Engineer: The target is the hydrogenase maturation factor HypA from Mobiluncus, and the binder is an antibody Fv.

Target sequence: MHELALARSIFRIADRAAAGRAVSTIYLDVGVLRQVVPDALDFAWGCMSRQSENLARSKLRINLVSAVITCEECGADTPIDDNLIFACATCNSTRYHVKTGEEFILTEMDVS

Starting design: VH: EVTLKESGPALVKPTQTLTLTCTFSGFSLKTTVVGLGWIRQPPGKALEWLANIDYKDKNRYNPSLKNRLTISKDTSKNQVVLTMTNMDPVDTATYYCARVLGFIIYVWGQGTMVTVSS VL: DIQMTQSPSSLSASVGDRVTITCLASEDLEELLAWYQQKPGKAPKLLIYAGVLLQSGVPSRFSGSGSGTDYTLTISSLQPEDFATYYCQQAVDEHVTFGGGTKVEIK

Co-folded model of the target and the binder:
Amino acid sequence: MHELALARSIFRIADRAAAGRAVSTIYLDVGVLRQVVPDALDFAWGCMSRQSENLARSKLRINLVSAVITCEECGADTPIDDNLIFACATCNSTRYHVKTGEEFILTEMDVS
Amino acid sequence: EVTLKESGPALVKPTQTLTLTCTFSGFSLKTTVVGLGWIRQPPGKALEWLANIDYKDKNRYNPSLKNRLTISKDTSKNQVVLTMTNMDPVDTATYYCARVLGFIIYVWGQGTMVTVSS
Amino acid sequence: DIQMTQSPSSLSASVGDRVTITCLASEDLEELLAWYQQKPGKAPKLLIYAGVLLQSGVPSRFSGSGSGTDYTLTISSLQPEDFATYYCQQAVDEHVTFGGGTKVEIK
């Protein structure tokens, strides 16, 4: 499962960073284009976190990052909404690069 | 937004003690596992880790430099201070302050160049 | 301490090339490895850690892979802004160590 592999990566980082301290909250930035299902990731975390006494009571706080593309033709930024139309809103070009929306990063952890 | 700014002397004479200050904002060293570290880079050479400090004043030092380094914090001023004794011309480098989580360096300061010469 | 051996020390490549950079560790890193990009006169920037976590604003052409002691950074289609020096860093041990760096230059 995609979310289980992601949870395993979070676990490795968080368990090492905890360094014997009890963790309460783990903060993640997740781009919407990663197509992560938050409830599935929360479930996978519940399964994974029980392997560590320090993480067993921890919860994920997922910050979803919206998708923005930058046009290669005119340089304009276009927000990508639920319609998933990857074209410049200014010039209709389909030549773009993704500015935001592909993130998956552990940014912060709170200890209790 | 996280900001980190290094300050200290640009020139130090051999045998003197270097004192560098990192002034930070946008996070706390009081209640999270987030810490601050120092890394240096001699001109044209690789990165070398120096020291880390976290919210519990747990200090970690590069073992090859341990006897020369002291890291401390003043949370009331949002500052972390590195001292390095007995400076030598080989210690000429750019010194970076960094925000760390565990041992991963998330945010780097712009760095400050320190030249050690007579 | 964990020793990190990075190869090659430099390489020349053209825009559009697939580039691979290798980092070898003296001990199992348990996939806790980071990659940094540094442009001349600038501070390093975190690209990837733990093989699967991309820093905000890092293009998808960058990917990390590997396990145990052997790790690779791949740039699938090199762009003009990717000419820089790259460093690996182990995040397993409290005594942080870096690879020696790989300079990627224009052919």

How does the design sit?

Analyst: Every structure and binding effect here is computed from a model's assessment of the interface, not measured. Numbering runs sequentially along each chain. Binder residues carry VH or VL, and unlabelled residues are the target's.

The Fv covers a helix and a strand. On the helix, VL L32 lies against R12, I13 and R16, while VL E30 and VL E31 form salt bridges with R16 and R12, respectively. Along the strand, VL CDR2 meets F104 and I105, VH CDR3 meets L106 and E108, and VH V33 touches M109.

Engineer: What happens with VH T32I and VL E31I?

Analyst: VH T32 grazes E108, M109 and D110, and VL E31 pairs with R12. The mutant is predicted to bind worse, so the start remains the running best. The model cannot place it reliably, though losing the charge opposite R12 is a plausible cost.

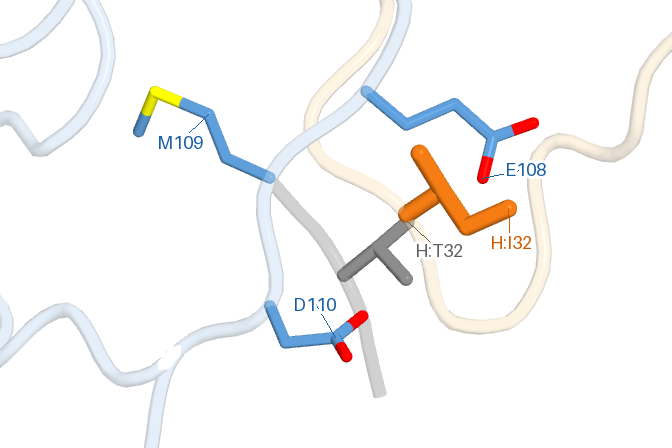
VH T32I near target E108, M109 and D110, with the old side chain gray, the new one orange and target residues blue. Dashes in these pictures mark polar contacts in a single prediction; a bond that most other predictions lack is treated as absent in the text.

Engineer: And VL L54F with VL Q55M?

Analyst: VL L54 shares a backbone hydrogen bond with F104, and VL Q55 rests on I105. Predicted affinity increases greatly, making this the running best. VL F54 keeps the bond and adds packing against R34, while VL M55 stays on I105. An aromatic ring can suit arginine, and methionine suits a nonpolar neighbour, so either change could contribute.

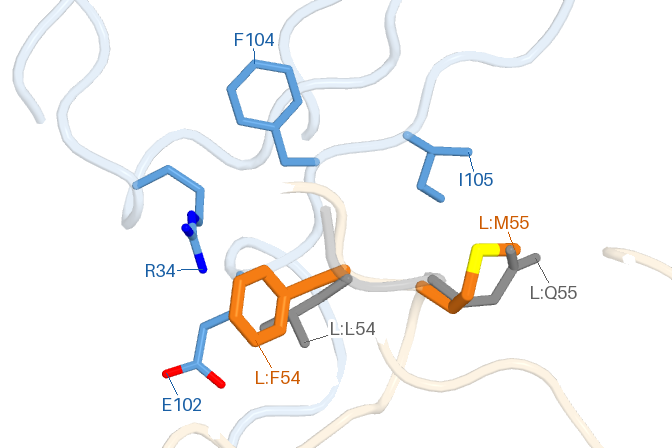
VL L54F and VL Q55M with target R34, E102, F104 and I105.

Engineer: What about VH V33P with VL F54L?

Analyst: VH V33 touches M109 and V111, while VL F54 meets R34 and the F104 backbone. The pair is expected to hurt badly, and no dependable structure emerges. Proline may distort the loop beside the strand, and leucine may give up the R34 contact.

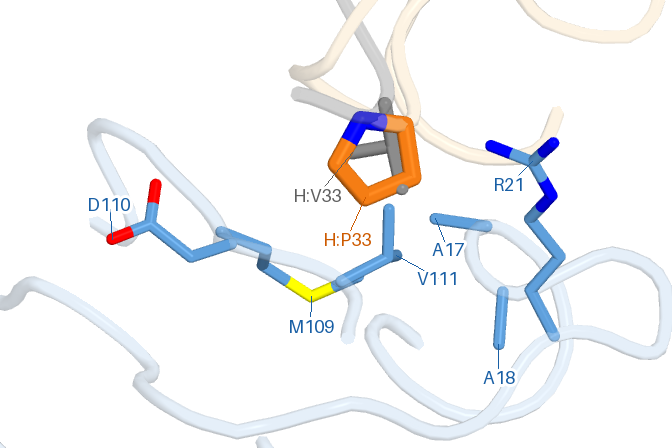
VH V33P with target A17, M109 and V111.

Engineer: How do VH Y106K and VL D93T fare?

Analyst: Neither old residue holds a steady target contact in the running best. The predicted effect is negative. VH K106 hydrogen-bonds to the L106 backbone and VL T93 stays unengaged, so the contacts don't explain the decline.

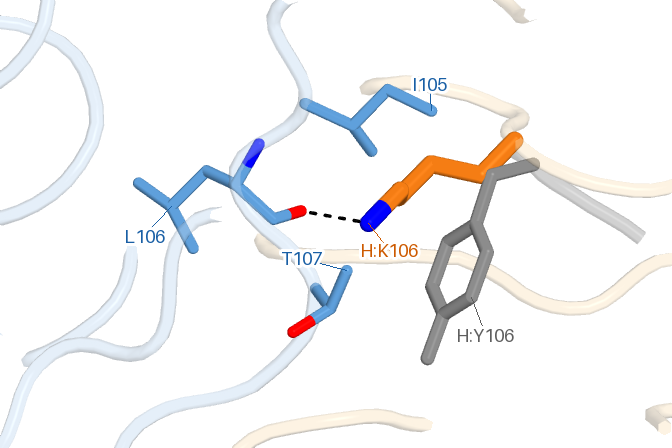
VH Y106K beside target I105, L106 and T107.

Engineer: What do VH T31N and VL F54H do?

Analyst: VH T31 has no stable partner on the target, and VL F54 touches R34 and bonds to F104. These changes are expected to help, and both join the running best. VH N31 makes a backbone-to-backbone hydrogen bond with V111, and neighbouring VH T32 gains a bond to E108. VL H54 keeps the F104 bond without the R34 packing, and VL S56 loses its bond to E103. Better anchoring of VH CDR1 on the strand may outweigh those losses.

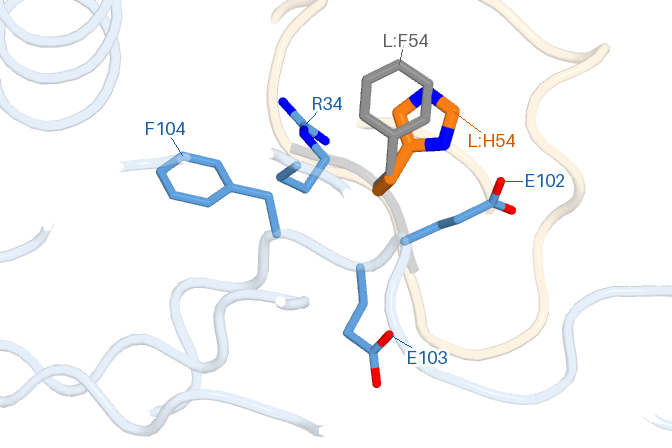
VL F54H with target R34, E102, E103 and F104.

Engineer: And VH G102S with VL A91Y?

Analyst: VH G102 only brushes A17, and VL A91 only brushes R16. Predicted affinity decreases sharply. VH S102 now presses on A17, but VL Y91 still hardly reaches R16. The salt bridge from VL E30 to R16 disappears, as does the hold of VH T32 on E108. The added bulk may shift the surrounding loops.

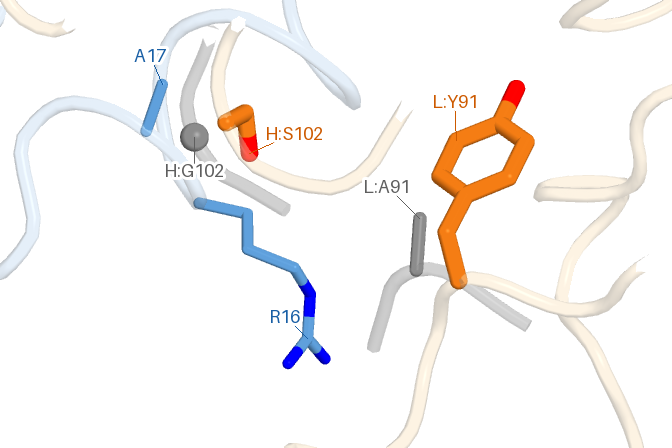
VH G102S and VL A91Y near target R16 and A17.

Engineer: What about VH V33T and VL L53E?

Analyst: VH V33 lies against M109 and bonds to its backbone, and VL L53 touches I13 and F104. This mutant is predicted to bind far worse. Its placement is too uncertain to read contacts, but both changes put polar groups against nonpolar surfaces, and burying glutamate would be especially costly.

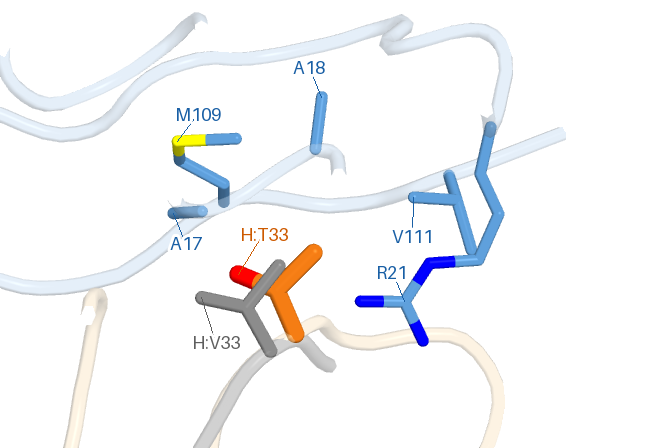
VH V33T with target A17, M109 and V111.

Engineer: How about VH T32H with VL Y49V?

Analyst: VH T32 hydrogen-bonds to E108 and the M109 backbone, and the framework residue VL Y49 rests on I13. The changes are expected to reduce affinity. VH H32 bonds to E108 and D110, and VL V49 still reaches I13. However, VL A50 leaves I13 and VH Y106 leaves I105, suggesting that the framework tyrosine supports the packing around it.

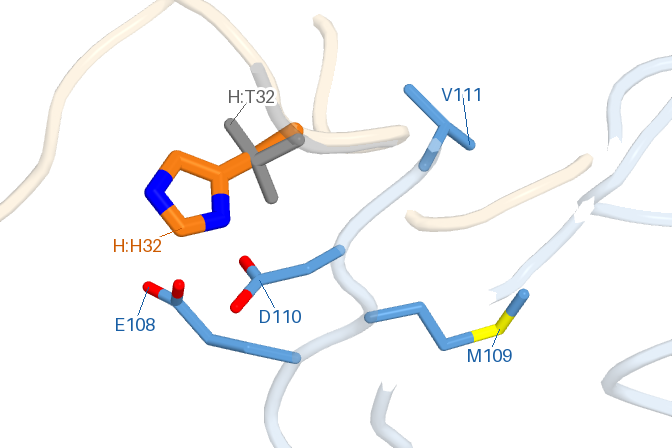
VH T32H beside target E108, M109, D110 and V111.

Engineer: What comes of VH V33I and VL L53F?

Analyst: VH V33 holds M109 through packing and a backbone bond, and VL L53 sits against I13 and F104. The mutant is predicted to bind better and becomes the running best. VH I33 keeps both links to M109 and also reaches A17 and V111. VL F53 spans S9, I10 and I13 on the helix and F104, I105 and L106 on the strand. Both larger nonpolar side chains probably fill space between helix and strand, though their contributions can't be separated.

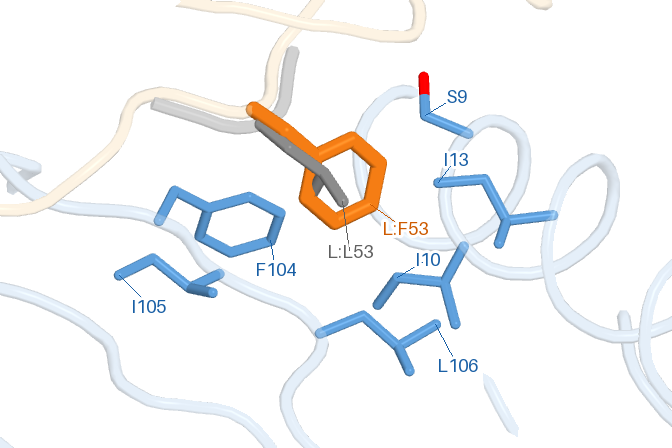
VL L53F with target S9, I10, I13, F104, I105 and L106.

Engineer: And VL E31F with VL F53Y?

Analyst: VL E31 forms the salt bridge with R12, and VL F53 lies between helix and strand. The predicted effect is strongly negative. VL F31 touches R12 without pairing charges. VL Y53 hydrogen-bonds to S9 and meets L6 and R34, keeping F104 but leaving I10, I13, I105 and L106. VL V52 also loses L6, S9 and R34. The hydroxyl may draw the ring out of place, compounding the lost salt bridge.

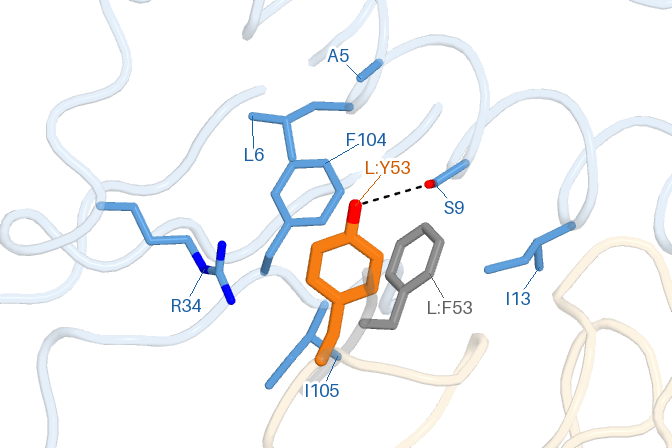
VL F53Y with target L6, S9, I13, R34 and F104.

Engineer: What about VH Y106M and VL H54L?

Analyst: VH Y106 now bonds to the L106 backbone, and VL H54 to the F104 backbone. Predicted affinity decreases. VH M106 only skims the strand, while VL L54 keeps its bond and touches E102. Some contacts form elsewhere, but VH L101 loses E108 and VL F53 loses L106. The missing tyrosine hydrogen bond may be part of the cost.

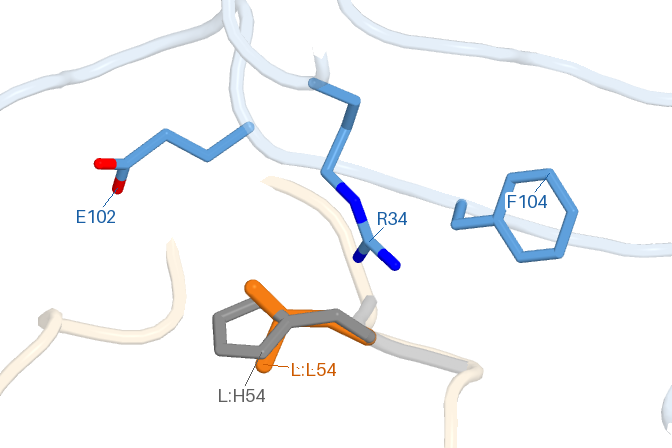
VL H54L near target R34, E102 and F104.

Engineer: How do VL L32G and VL F53W fare?

Analyst: VL L32 covers R12, I13 and R16, and VL F53 bridges helix and strand. The pair is expected to reduce affinity greatly. VL G32 retains only a glancing contact with R16. VL W53 keeps the phenylalanine's partners, adds L28 and bonds to S9, but VL Y49 loses its bond to L106 and VL A50 leaves I13. Uncovering the helix may be costly, and the larger ring may displace its neighbours.

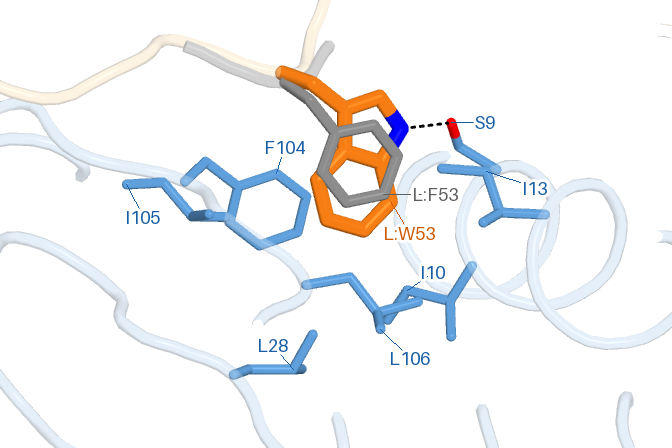
VL F53W with target S9, I10, I13, L28 and F104.

Engineer: And VH G102S with VL S56A?

Analyst: VH G102 grazes A17, and VL S56 touches and hydrogen-bonds to E103. These changes are expected to hurt. VH S102 meets A17 and bonds to the I13 backbone, while VL A56 touches E103 without the bond. The cost could come from that missing hydroxyl or from losing glycine's flexibility in VH CDR3.

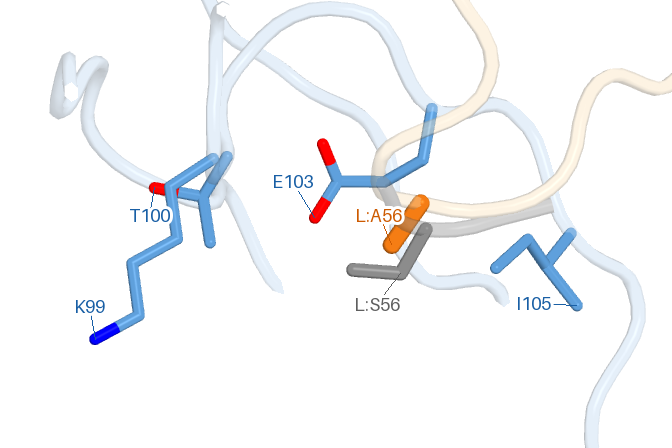
VL S56A beside target K99, T100, E103 and I105.

Engineer: What happens with VL A50Y and VL S56M?

Analyst: VL A50 sits on I13, and VL S56 bonds to E103. The mutant is predicted to bind much worse. VL Y50 still touches I13, but VL L32 loses I13, VL V52 loses S9 and VL F53 loses L106, which suggests crowding. VL M56 lies against T100 and E103 with no hydrogen bond.

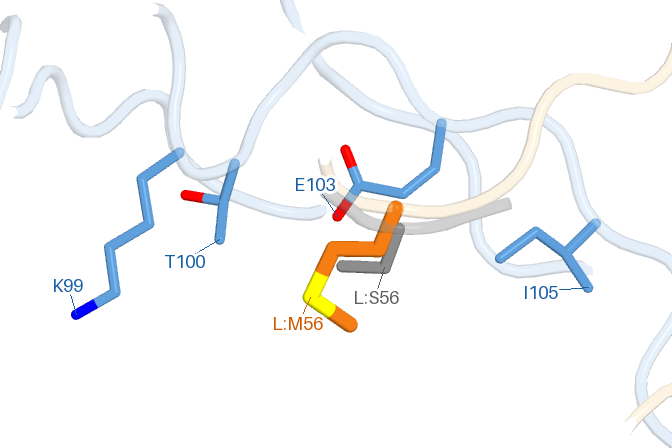
VL S56M beside target K99, T100, E103 and I105.

Engineer: How about VH Y106F with VL V92L?

Analyst: VH Y106 bonds to the L106 backbone, and VL V92 holds R16 through packing and its own backbone. The predicted effect is negative. VL L92 keeps both interactions, but VH F106 scarcely meets the strand, and VL S56 loses its bond to E103. The tyrosine hydroxyl probably matters, although this pair doesn't isolate it.

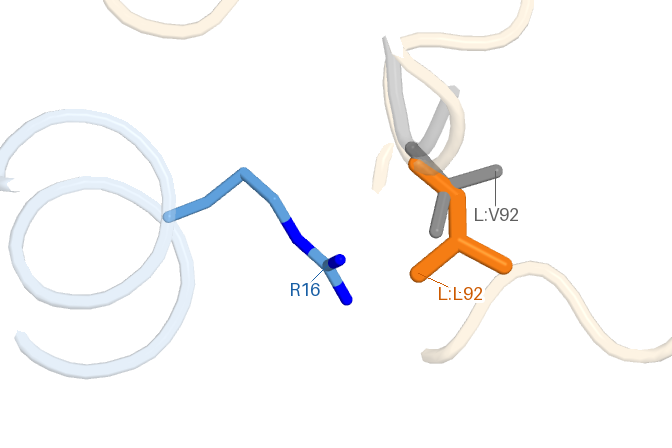
VL V92L next to target R16.

Engineer: And VL F53I with VL H54L?

Analyst: VL F53 contacts both helix and strand, and VL H54 bonds to the F104 backbone. Predicted affinity decreases steeply. VL I53 touches only F104, VL L54 has no lasting contact, and VL V52 loses L6, S9 and R34. Leucine at VL 54 keeps the backbone bond in other designs, so losing the ring at VL 53 may be what loosens this loop.

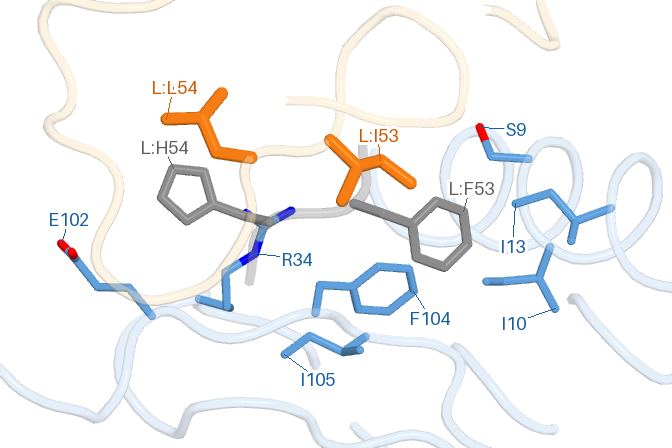
VL F53I and VL H54L with target S9, I10, I13, R34 and F104.

Engineer: Which design comes out best overall?

Analyst: The one carrying VH T31N, VH V33I, VL L53F, VL L54H and VL Q55M. It is predicted to bind far better than the start, and its interface is modelled with confidence.

Its sequence: VH: EVTLKESGPALVKPTQTLTLTCTFSGFSLKNTIVGLGWIRQPPGKALEWLANIDYKDKNRYNPSLKNRLTISKDTSKNQVVLTMTNMDPVDTATYYCARVLGFIIYVWGQGTMVTVSS VL: DIQMTQSPSSLSASVGDRVTITCLASEDLEELLAWYQQKPGKAPKLLIYAGVFHMSGVPSRFSGSGSGTDYTLTISSLQPEDFATYYCQQAVDEHVTFGGGTKVEIK

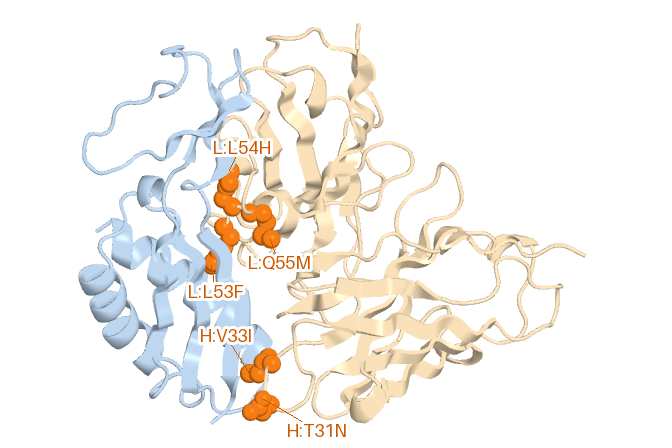
The whole final complex, with the target pale blue, the binder pale orange and side chains that differ from the start as orange spheres.

Engineer: What does this target want from a binder?

Analyst: The predictions favor nonpolar packing between helix and strand: phenylalanine at VL 53 and isoleucine at VH 33, supported by VL L32 on the helix and VL M55 on I105. They also favor hydrogen bonds to the strand's backbone, from VL H54 to F104, VH I33 to M109, and both VL Y49 and VH Y106 to L106. Around that core, acidic VL E30, VL E31 and VH D54 pair with R16, R12 and R21, and VL S56 offers E103 a hydroxyl.

They disfavor mutants with proline or threonine at VH 33, extra bulk at VH 102, VL 50 or VL 91, or the loss of those tyrosines or the R12 salt bridge. Mutants with glutamate, isoleucine, tyrosine or tryptophan at VL 53 also fare poorly. Since the changes all come in pairs, each preference at a single position remains an inference.